# Mutations in a nanobody modelled against a Bacillaceae cupin

The target was a cupin from Bacillaceae, possibly a single domain of a larger protein. Its binding site combined β-strands with adjoining loops and presented hydrophobic side chains, charged groups and exposed backbone. The binder was a 125-residue nanobody (VHH).

Target sequence: MEIKSLSEYQEFSETSFKKQIIFQKQESVVFKLNFMPGQALPLHKHPGTQVYLLVLEGVGEVQLEEEKKKVTTGDVIHVDGDELFAFANTGDTKTSLYVFLNKIPDERYAKNI

Starting nanobody sequence: QVQLVESGGGLVQAGGSLRLACIASGRGFDLYTVAWFRQAPGKEREFVAAIRGWTDKTYYGESVKGRFTISRDNAKNTVYLQMNRLKPEDTAVYFCAADPYGGYRPDRPENYEFWGQGTQVTVSS

Co-folded model of the target and the binder:
């Protein structure tokens, strides 16, 4: 059992957002993204994964392929890792995201019984 | 990779106007923060103006505020710098710079990953 406090994951930089790994396991990664105002995560993919994001604090905007949507503290977002995704802190305060990358280990677990 | 090409520089008399263009190649340029910097001979590089990706929020150096306007045309992958009421002290090489990560301080040249080759602006008295 591992217990970690998000208070240990408060690294910010004026040059770029910061990514801090919280848990790294064989089939999944959990990390925190920390954005000062105006900072962005450019368009990218996580092939073969499912991506779940929680806005821990602040506001921002997501882009999935060509569609943009505003998000705020408490929003939970799902993204298919094979799609292009971007995020920006469009507000005037710090924004943090809790991110879970999940890979389905076997198709049998994704079927109805 | 993003490549940036500046155009629109030249010789102009004091009080005149020029419009610089920064034309980008590459995907997602509309999400980039884009800035203009200038450098006169023997001087340090000076921040001129920036426009943020996503929000199009604009920023201006104190010496150009009210005279210069930065704008973006995403359909053409182009950022413009409209320079009005030009002065001899505006004479410099003007560089376009772009940053996909949106650095917190858009006036800092170290926050920009991609740079154009520059275009000369000369303002005669």
């Amino acid at each position: 059992m591992e217990i970690k406090s998000l208070s240990e994951y408060q690294e910010f930089s004026e040059t770029s957002f910061k990514k801090q790994i919280i848990f790294q396991k064989q089939e999944s990664v959990v990390f925190k993204l920390n954005f000062m105002p105006g900072q962005a995560l450019p368009l990218h993919k996580h092939p073969g994964t499912q991506v779940y994001l929680l806005v821990l604090e602040g506001v921002g905007e997501v882009q999935l392929e060509e569609e943009k949507k505003k998000v705020t503290t408490g929003d939970v977002i799902h993204v298919d890792g094979d799609e292009l995704f971007a995020f920006a802190n469009t507000g005037d305060t710090k924004t943090s995201l809790y991110v879970f990358l999940n890979k389905i280990p076997d198709e049998r677990y994704a079927k109805n019984i | 990779q993003v490549q940036l090409v500046e155009s629109g520089g030249g010789l102009v008399q004091a009080g005149g106007s020029l419009r610089l263009a920064c034309i980008a190649s590459g995907r997602g340029f509309d999400l980039y923060t884009v800035a203009w910097f200038r450098q006169a001979p023997g001087k340090e590089r000076e921040f001129v103006a920036a426009i943020r990706g996503w929000t199009d929020k604009t920023y201006y150096g104190e010496s150009v505020k009210g005279r210069f306007t930065i704008s973006r045309d995403n359909a053409k992958n182009t950022v413009y710098l409209q320079m009005n009421r030009l002065k001899p002290e505006d004479t410099a090489v003007y560089f376009c710079a772009a940053d996909p990560y949106g650095g917190y301080r858009p006036d800092r040249p170290e926050n920009y990953e991609f740079w154009g080759q520059g275009t000369q602006v000369t303002v005669s008295s």

All structures and binding effects were computed and would require experimental confirmation. Residues were numbered sequentially along each chain, without an antibody numbering scheme. Each mutant was made from, and compared with, the best design up to that point, termed the parent.

## 1. p.Trp54Met

The p.Trp54Met mutant was predicted to bind far less avidly than the parent. In CDR2, Trp54 had lain against target strand residues Glu61, Val62, Gln63, Lys68, Ala86, Phe87 and Ala88. With methionine, no reliable complex emerged, suggesting that a slender chain could not replace the broad indole ring.

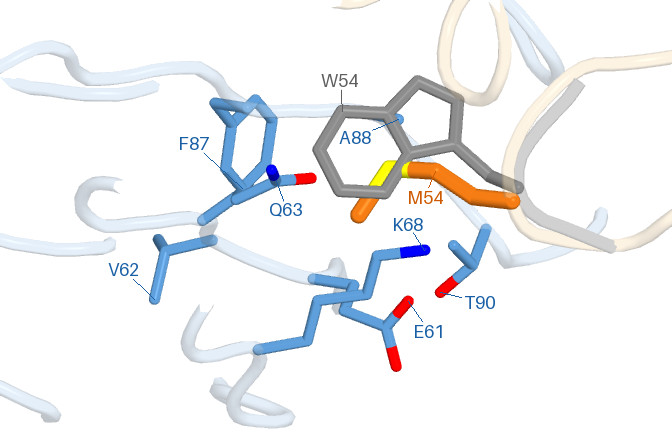
The p.Trp54Met site by target Glu61, Gln63 and Phe87, with the old side chain gray, the new one orange and target residues blue. Dashes in these pictures mark polar contacts in a single prediction; the text counts only contacts that most of the models share.

## 2. p.Thr55Leu

With p.Thr55Leu, predicted affinity decreased. This CDR2 position rested on target Thr90 both before and after, so the contacts did not explain the decline. A small, partly polar side chain may have suited the neighbouring threonine better than a larger hydrocarbon.

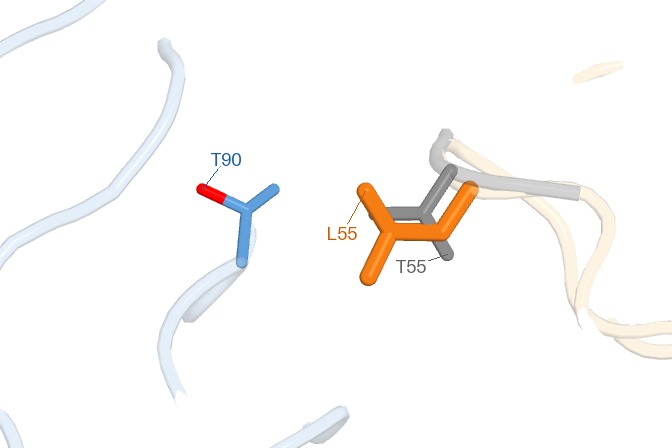
Mutation p.Thr55Leu beside target Thr90.

## 3. p.Tyr101Ile

As a variant of the parent, p.Tyr101Ile was a weaker binder in the model. In CDR3, Tyr101 had packed against target Phe17 and Pro42. Isoleucine kept Phe17 and a backbone hydrogen bond to target Ala40, but exchanged Pro42 for Ser16. Binder Arg27, Pro100 and Gly102 also lost their links to target Glu66, Pro42 and Gln39, respectively, suggesting that the branched side chain unsettled the wider interface.

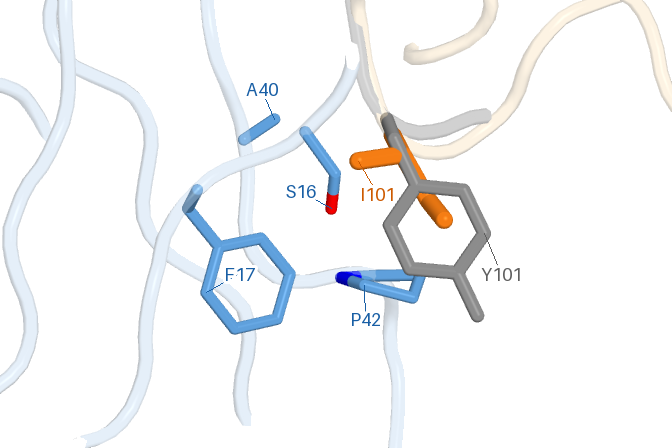
Mutation p.Tyr101Ile with target Ser16, Phe17, Ala40 and Pro42.

## 4. p.Asp30Val

Against the target, p.Asp30Val was predicted to perform worse than the parent. Asp30 in CDR1 had formed a salt bridge with target Lys68, whereas valine made no persistent contact. Loss of the complementary charge was the likely cause.

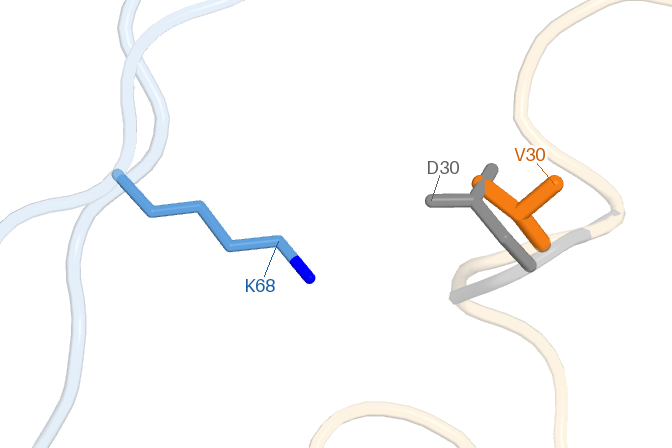
Mutation p.Asp30Val near target Lys68.

## 5. p.Gly102Asp

When p.Gly102Asp was evaluated, the result was a far looser predicted binder. Gly102 in CDR3 had shared a backbone hydrogen bond with target Gln39, and the mutant could not be placed with confidence. A short carboxylate may have been poorly accommodated so near the target's backbone carbonyls.

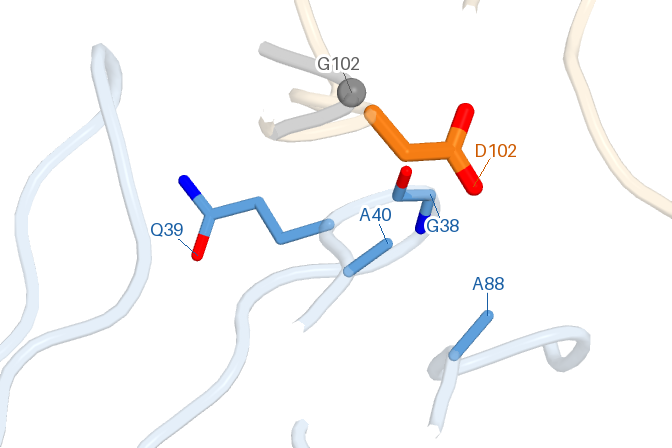
Mutation p.Gly102Asp overlaid on the parent's pose, with target Gly38, Gln39, Ala40 and Ala88.

## 6. p.Trp54Thr/p.Asn111Arg

Carrying p.Trp54Thr/p.Asn111Arg, the binder formed a much weaker predicted interaction. Trp54 had covered the target's strands, and Asn111 in CDR3 had touched target Thr15. No dependable binding mode remained. This resembled the result with methionine at position 54, although the arginine's share could not be separated.

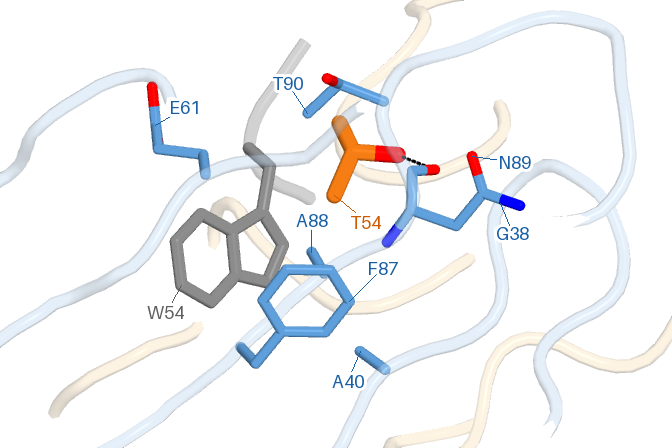
Mutation p.Trp54Thr with target Glu61, Phe87, Ala88 and Thr90.

## 7. p.Leu31Met

The p.Leu31Met mutant was expected to bind about as avidly as the parent. Methionine preserved this CDR1 position's contact with target Leu43 and also reached Gln63. Either hydrophobic side chain apparently sufficed, and Leu31 was retained.

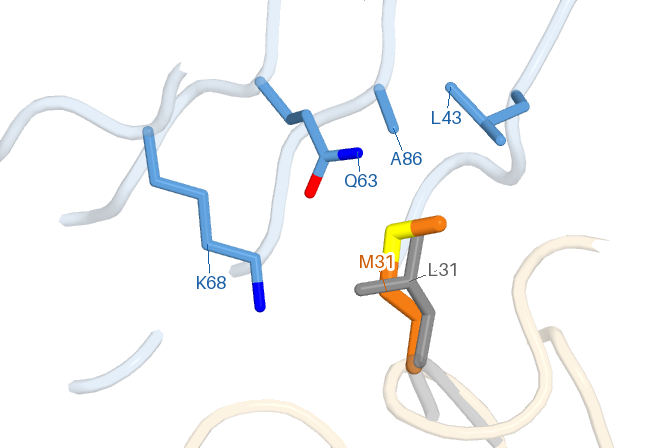
Mutation p.Leu31Met with target Leu43, Gln63, Lys68 and Ala86.

## 8. p.Tyr101Trp

With p.Tyr101Trp, computed affinity fell. Tryptophan kept tyrosine's packing against target Phe17 and Pro42 and its backbone bond to Ala40. The contacts thus offered no explanation, although the larger ring may have fitted less comfortably.

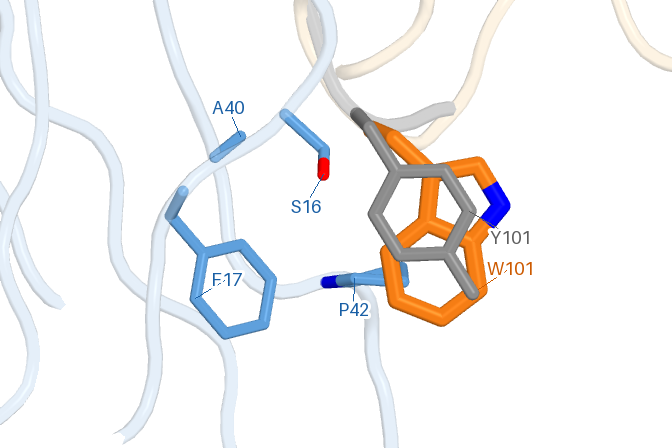
Mutation p.Tyr101Trp with target Phe17, Ala40 and Pro42.

## 9. p.Arg52Tyr

The p.Arg52Tyr variant was modelled as a weaker binder than the parent. Arg52 in CDR2 had lain against target Gly38 and hydrogen-bonded to its backbone, while tyrosine made no lasting contact. Binder Gly103 gained a backbone bond to Gly38, but Gly102 and Tyr104 lost theirs to target Gln39 and Glu14. Arginine may therefore have helped position CDR3.

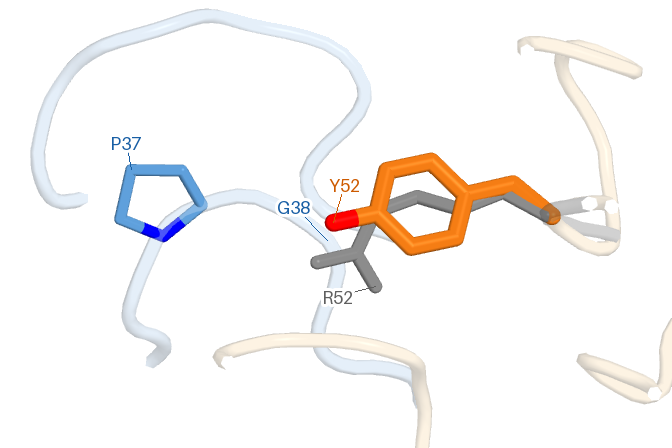
Mutation p.Arg52Tyr near target Pro37 and Gly38.

## 10. p.Tyr101Asn/p.Gly103Ala

The p.Tyr101Asn/p.Gly103Ala variant performed on par with the parent in the predictions. Asn101 kept target Pro42 and the Ala40 backbone bond but lost Phe17. In the same loop, Gly103 had grazed target Glu14 and Thr15, whereas alanine grazed Gly38. Binder Arg27 lost its salt bridge, and Gly102 and Tyr104 their backbone bonds. These losses left the unchanged outcome unexplained, but a ring at 101 was evidently dispensable in this combination. Neither mutation was kept.

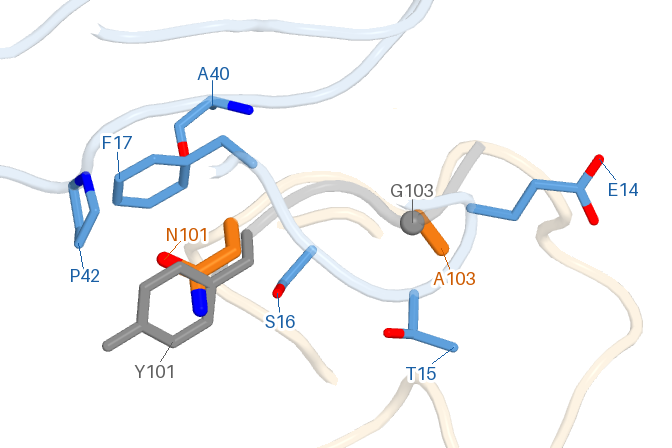
Mutations p.Tyr101Asn/p.Gly103Ala with target Glu14, Thr15, Phe17 and Pro42.

## 11. p.Gly103Ser/p.Asp107Tyr

Evaluation of p.Gly103Ser/p.Asp107Tyr gave a tighter predicted binder than the parent. Ser103 packed against target Thr15, which glycine had only brushed. Position 107, also in CDR3, had no stable target contact before or after. Serine may have filled a small polar gap, but neither mutation could be credited alone. Both entered the parent.

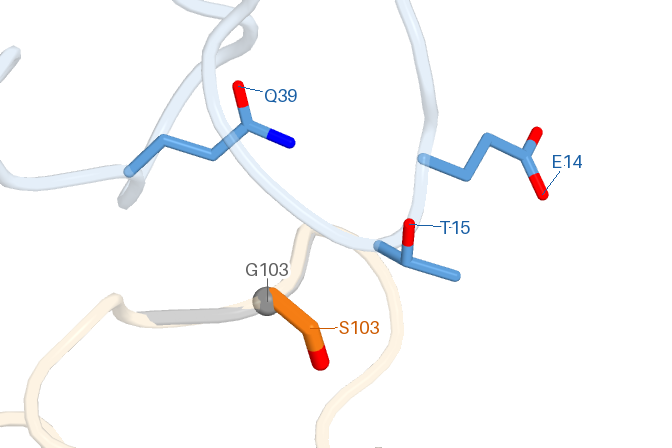
Mutation p.Gly103Ser with target Glu14, Thr15 and Gln39.

## 12. p.Arg27Gly/p.Arg52Ser

Carrying p.Arg27Gly/p.Arg52Ser, the binder was predicted to interact far more weakly. In this parent, Arg27 in CDR1 had formed salt bridges with target Glu65 and Glu66 and touched Leu84, while Arg52 had rested on target Gly38. Neither replacement held a contact. The binder's Asp30 salt bridge and Gly102 backbone bond also vanished, and Ser103 traded target Thr15 for a backbone bond to Gly38. Removing both long, positive side chains probably loosened several loops together.

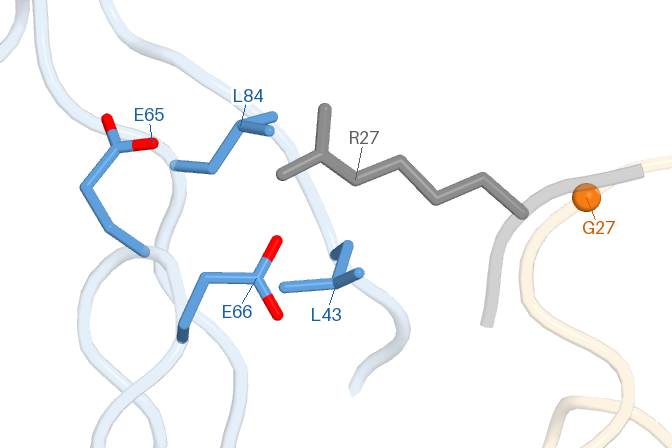
Mutation p.Arg27Gly with target Leu43, Glu65, Glu66 and Leu84.

## 13. p.Arg52Gly

The p.Arg52Gly mutant was expected to bind less avidly than the parent. Contact with target Gly38 disappeared, as did the links from binder Asp30, Gly102 and Ser103 to target Lys68, Gln39 and Thr15, respectively. These indirect losses again suggested that Arg52 supported the surrounding loops.

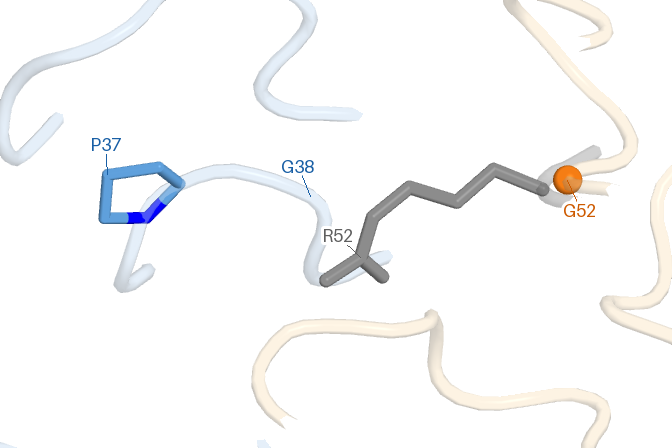
Mutation p.Arg52Gly near target Pro37 and Gly38.

## 14. p.Tyr101Asp/p.Asn111Glu

With p.Tyr101Asp/p.Asn111Glu, predicted affinity dropped sharply. Tyr101 had engaged target Phe17, Ala40 and Pro42, while Asn111 had only skimmed Thr15. The mutant yielded no credible complex. A charge against the hydrophobic patch, or repulsion from target Glu14, could have been responsible, but the mutations were not tested separately.

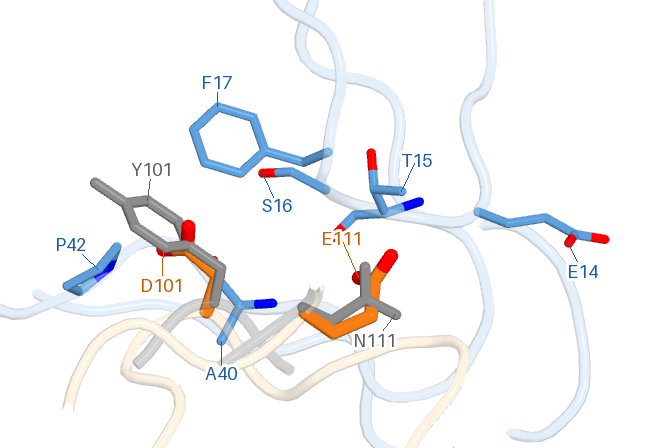
Mutations p.Tyr101Asp/p.Asn111Glu overlaid on the parent's pose, with target Glu14, Thr15, Phe17 and Pro42.

## 15. p.Arg108Tyr

As a variant of the parent, p.Arg108Tyr was a stronger binder in the model. Arg108 in CDR3 had made only marginal contact with target Glu14, and tyrosine had no steady partner on the target. The contacts did not account for the gain, which may have arisen from the loop's own conformation. This mutant became the parent.

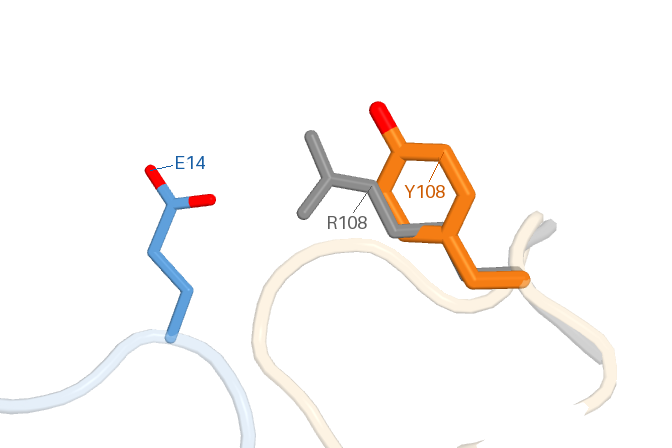
Mutation p.Arg108Tyr near target Glu14.

## 16. p.Arg27Gly/p.Tyr101Ile

Against the target, p.Arg27Gly/p.Tyr101Ile was predicted to perform worse than the parent. Glycine removed the packing that Arg27 now made against target Leu43 and Leu84. Ile101 again exchanged target Pro42 for Ser16 while keeping Phe17 and the Ala40 bond. Since isoleucine alone had been unfavorable in an earlier parent, the cost of losing Arg27 remained uncertain.

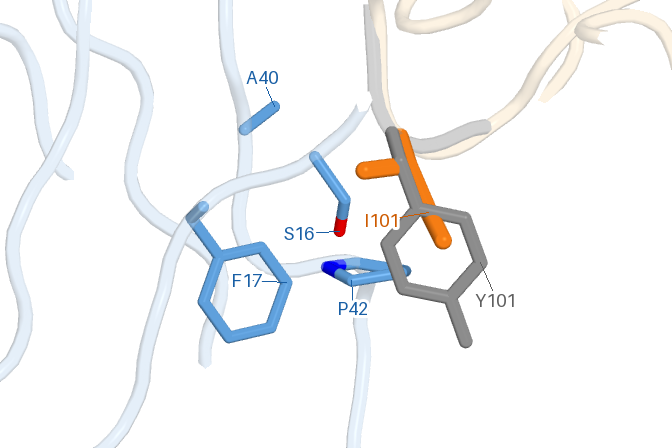
Mutation p.Tyr101Ile with target Ser16, Phe17, Ala40 and Pro42.

## 17. p.Tyr104Leu

When p.Tyr104Leu was evaluated, the result was a looser predicted binder. Tyr104 in CDR3 had packed against target Glu14, Met36 and Pro37 and bonded to the Glu14 backbone. Leucine retained all but Pro37, and binder Arg52 lost touch with target Gly38. The longer aromatic side chain was probably better able to reach the proline ring.

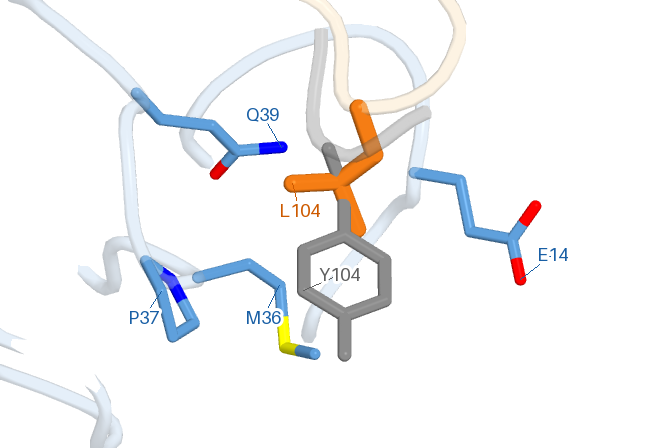
Mutation p.Tyr104Leu with target Glu14, Met36, Pro37 and Gln39.

## 18. p.Gly102Tyr

Carrying p.Gly102Tyr, the binder formed a far weaker predicted interaction. Gly102 had only lightly touched target Gly38 and Gln39 in this parent, and tyrosine left the binding mode unresolved. A bulky, rigid ring may have crowded the target strand.

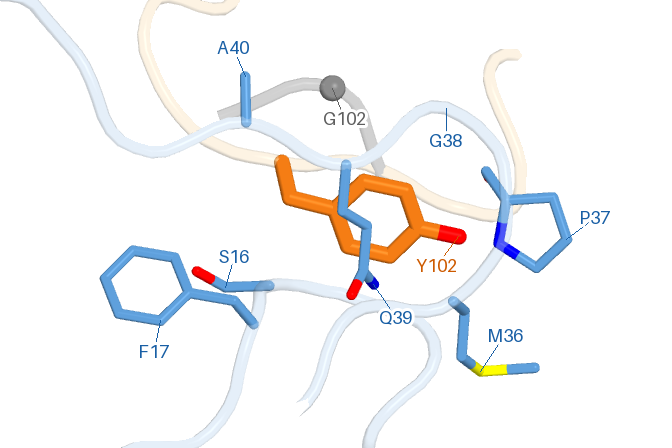
Mutation p.Gly102Tyr overlaid on the parent's pose, with target Phe17, Gly38, Gln39 and Ala40.

## 19. p.Gly102Gln

The p.Gly102Gln mutant was predicted to bind more avidly than the parent. Where glycine had made glancing contact, glutamine hydrogen-bonded to the backbone of target Gly38 and packed against Gln39 and Ala40, although binder Arg52 lost its Gly38 contact. A flexible, neutral side chain able to donate a hydrogen bond apparently suited this strand in a way that aspartate and tyrosine had not. The mutation was kept.

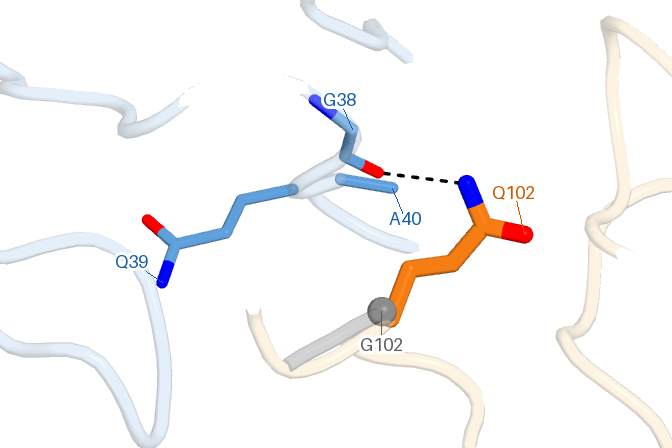
Mutation p.Gly102Gln with target Gly38, Gln39 and Ala40.

## Final design and preferences of the target

The best design overall carried p.Gly102Gln/p.Gly103Ser/p.Asp107Tyr/p.Arg108Tyr, all in CDR3. It was predicted to bind far better than the starting nanobody, and its interface was modelled with confidence.

Final nanobody sequence: QVQLVESGGGLVQAGGSLRLACIASGRGFDLYTVAWFRQAPGKEREFVAAIRGWTDKTYYGESVKGRFTISRDNAKNTVYLQMNRLKPEDTAVYFCAADPYQSYRPYYPENYEFWGQGTQVTVSS

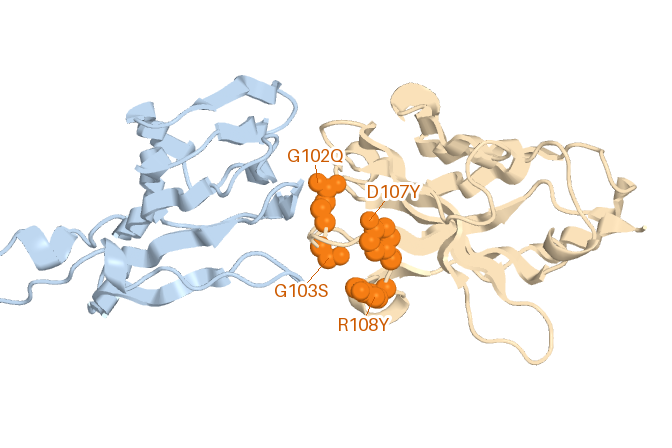
The final complex, with the target pale blue, the binder pale orange and side chains that differ from the start as orange spheres.

The predictions favored a broad aromatic side chain, Trp54, on the target strands around Glu61 and Phe87, with a small Thr55 beside target Thr90. In CDR1, they favored acidic Asp30 opposite target Lys68 and leucine or methionine at 31 against target Leu43. Arg27 paired with target Glu66, although its contribution was never isolated. Arg52 was preferred whenever tested, despite lacking a steady contact in the final model.

In CDR3, the predictions favored Tyr101 on target Phe17 and Pro42, neutral Gln102 along target Gly38 to Ala40, and Tyr104 on target Met36 and Pro37, all supported by hydrogen bonds to the target backbone. Binder Pro100 and Arg105, both untested, added packing on target Pro42 and a salt bridge to Glu14, respectively. Ser103 and Tyr107 were favored as a pair, and Tyr108 helped without steady contact.

The changes to avoid, on these predictions, were smaller residues at 54, aspartate or tyrosine at 102, paired acids at 101 and 111, and loss of both Arg27 and Arg52. Smaller penalties followed isoleucine or tryptophan at 101, leucine at 55 or 104, and valine at 30.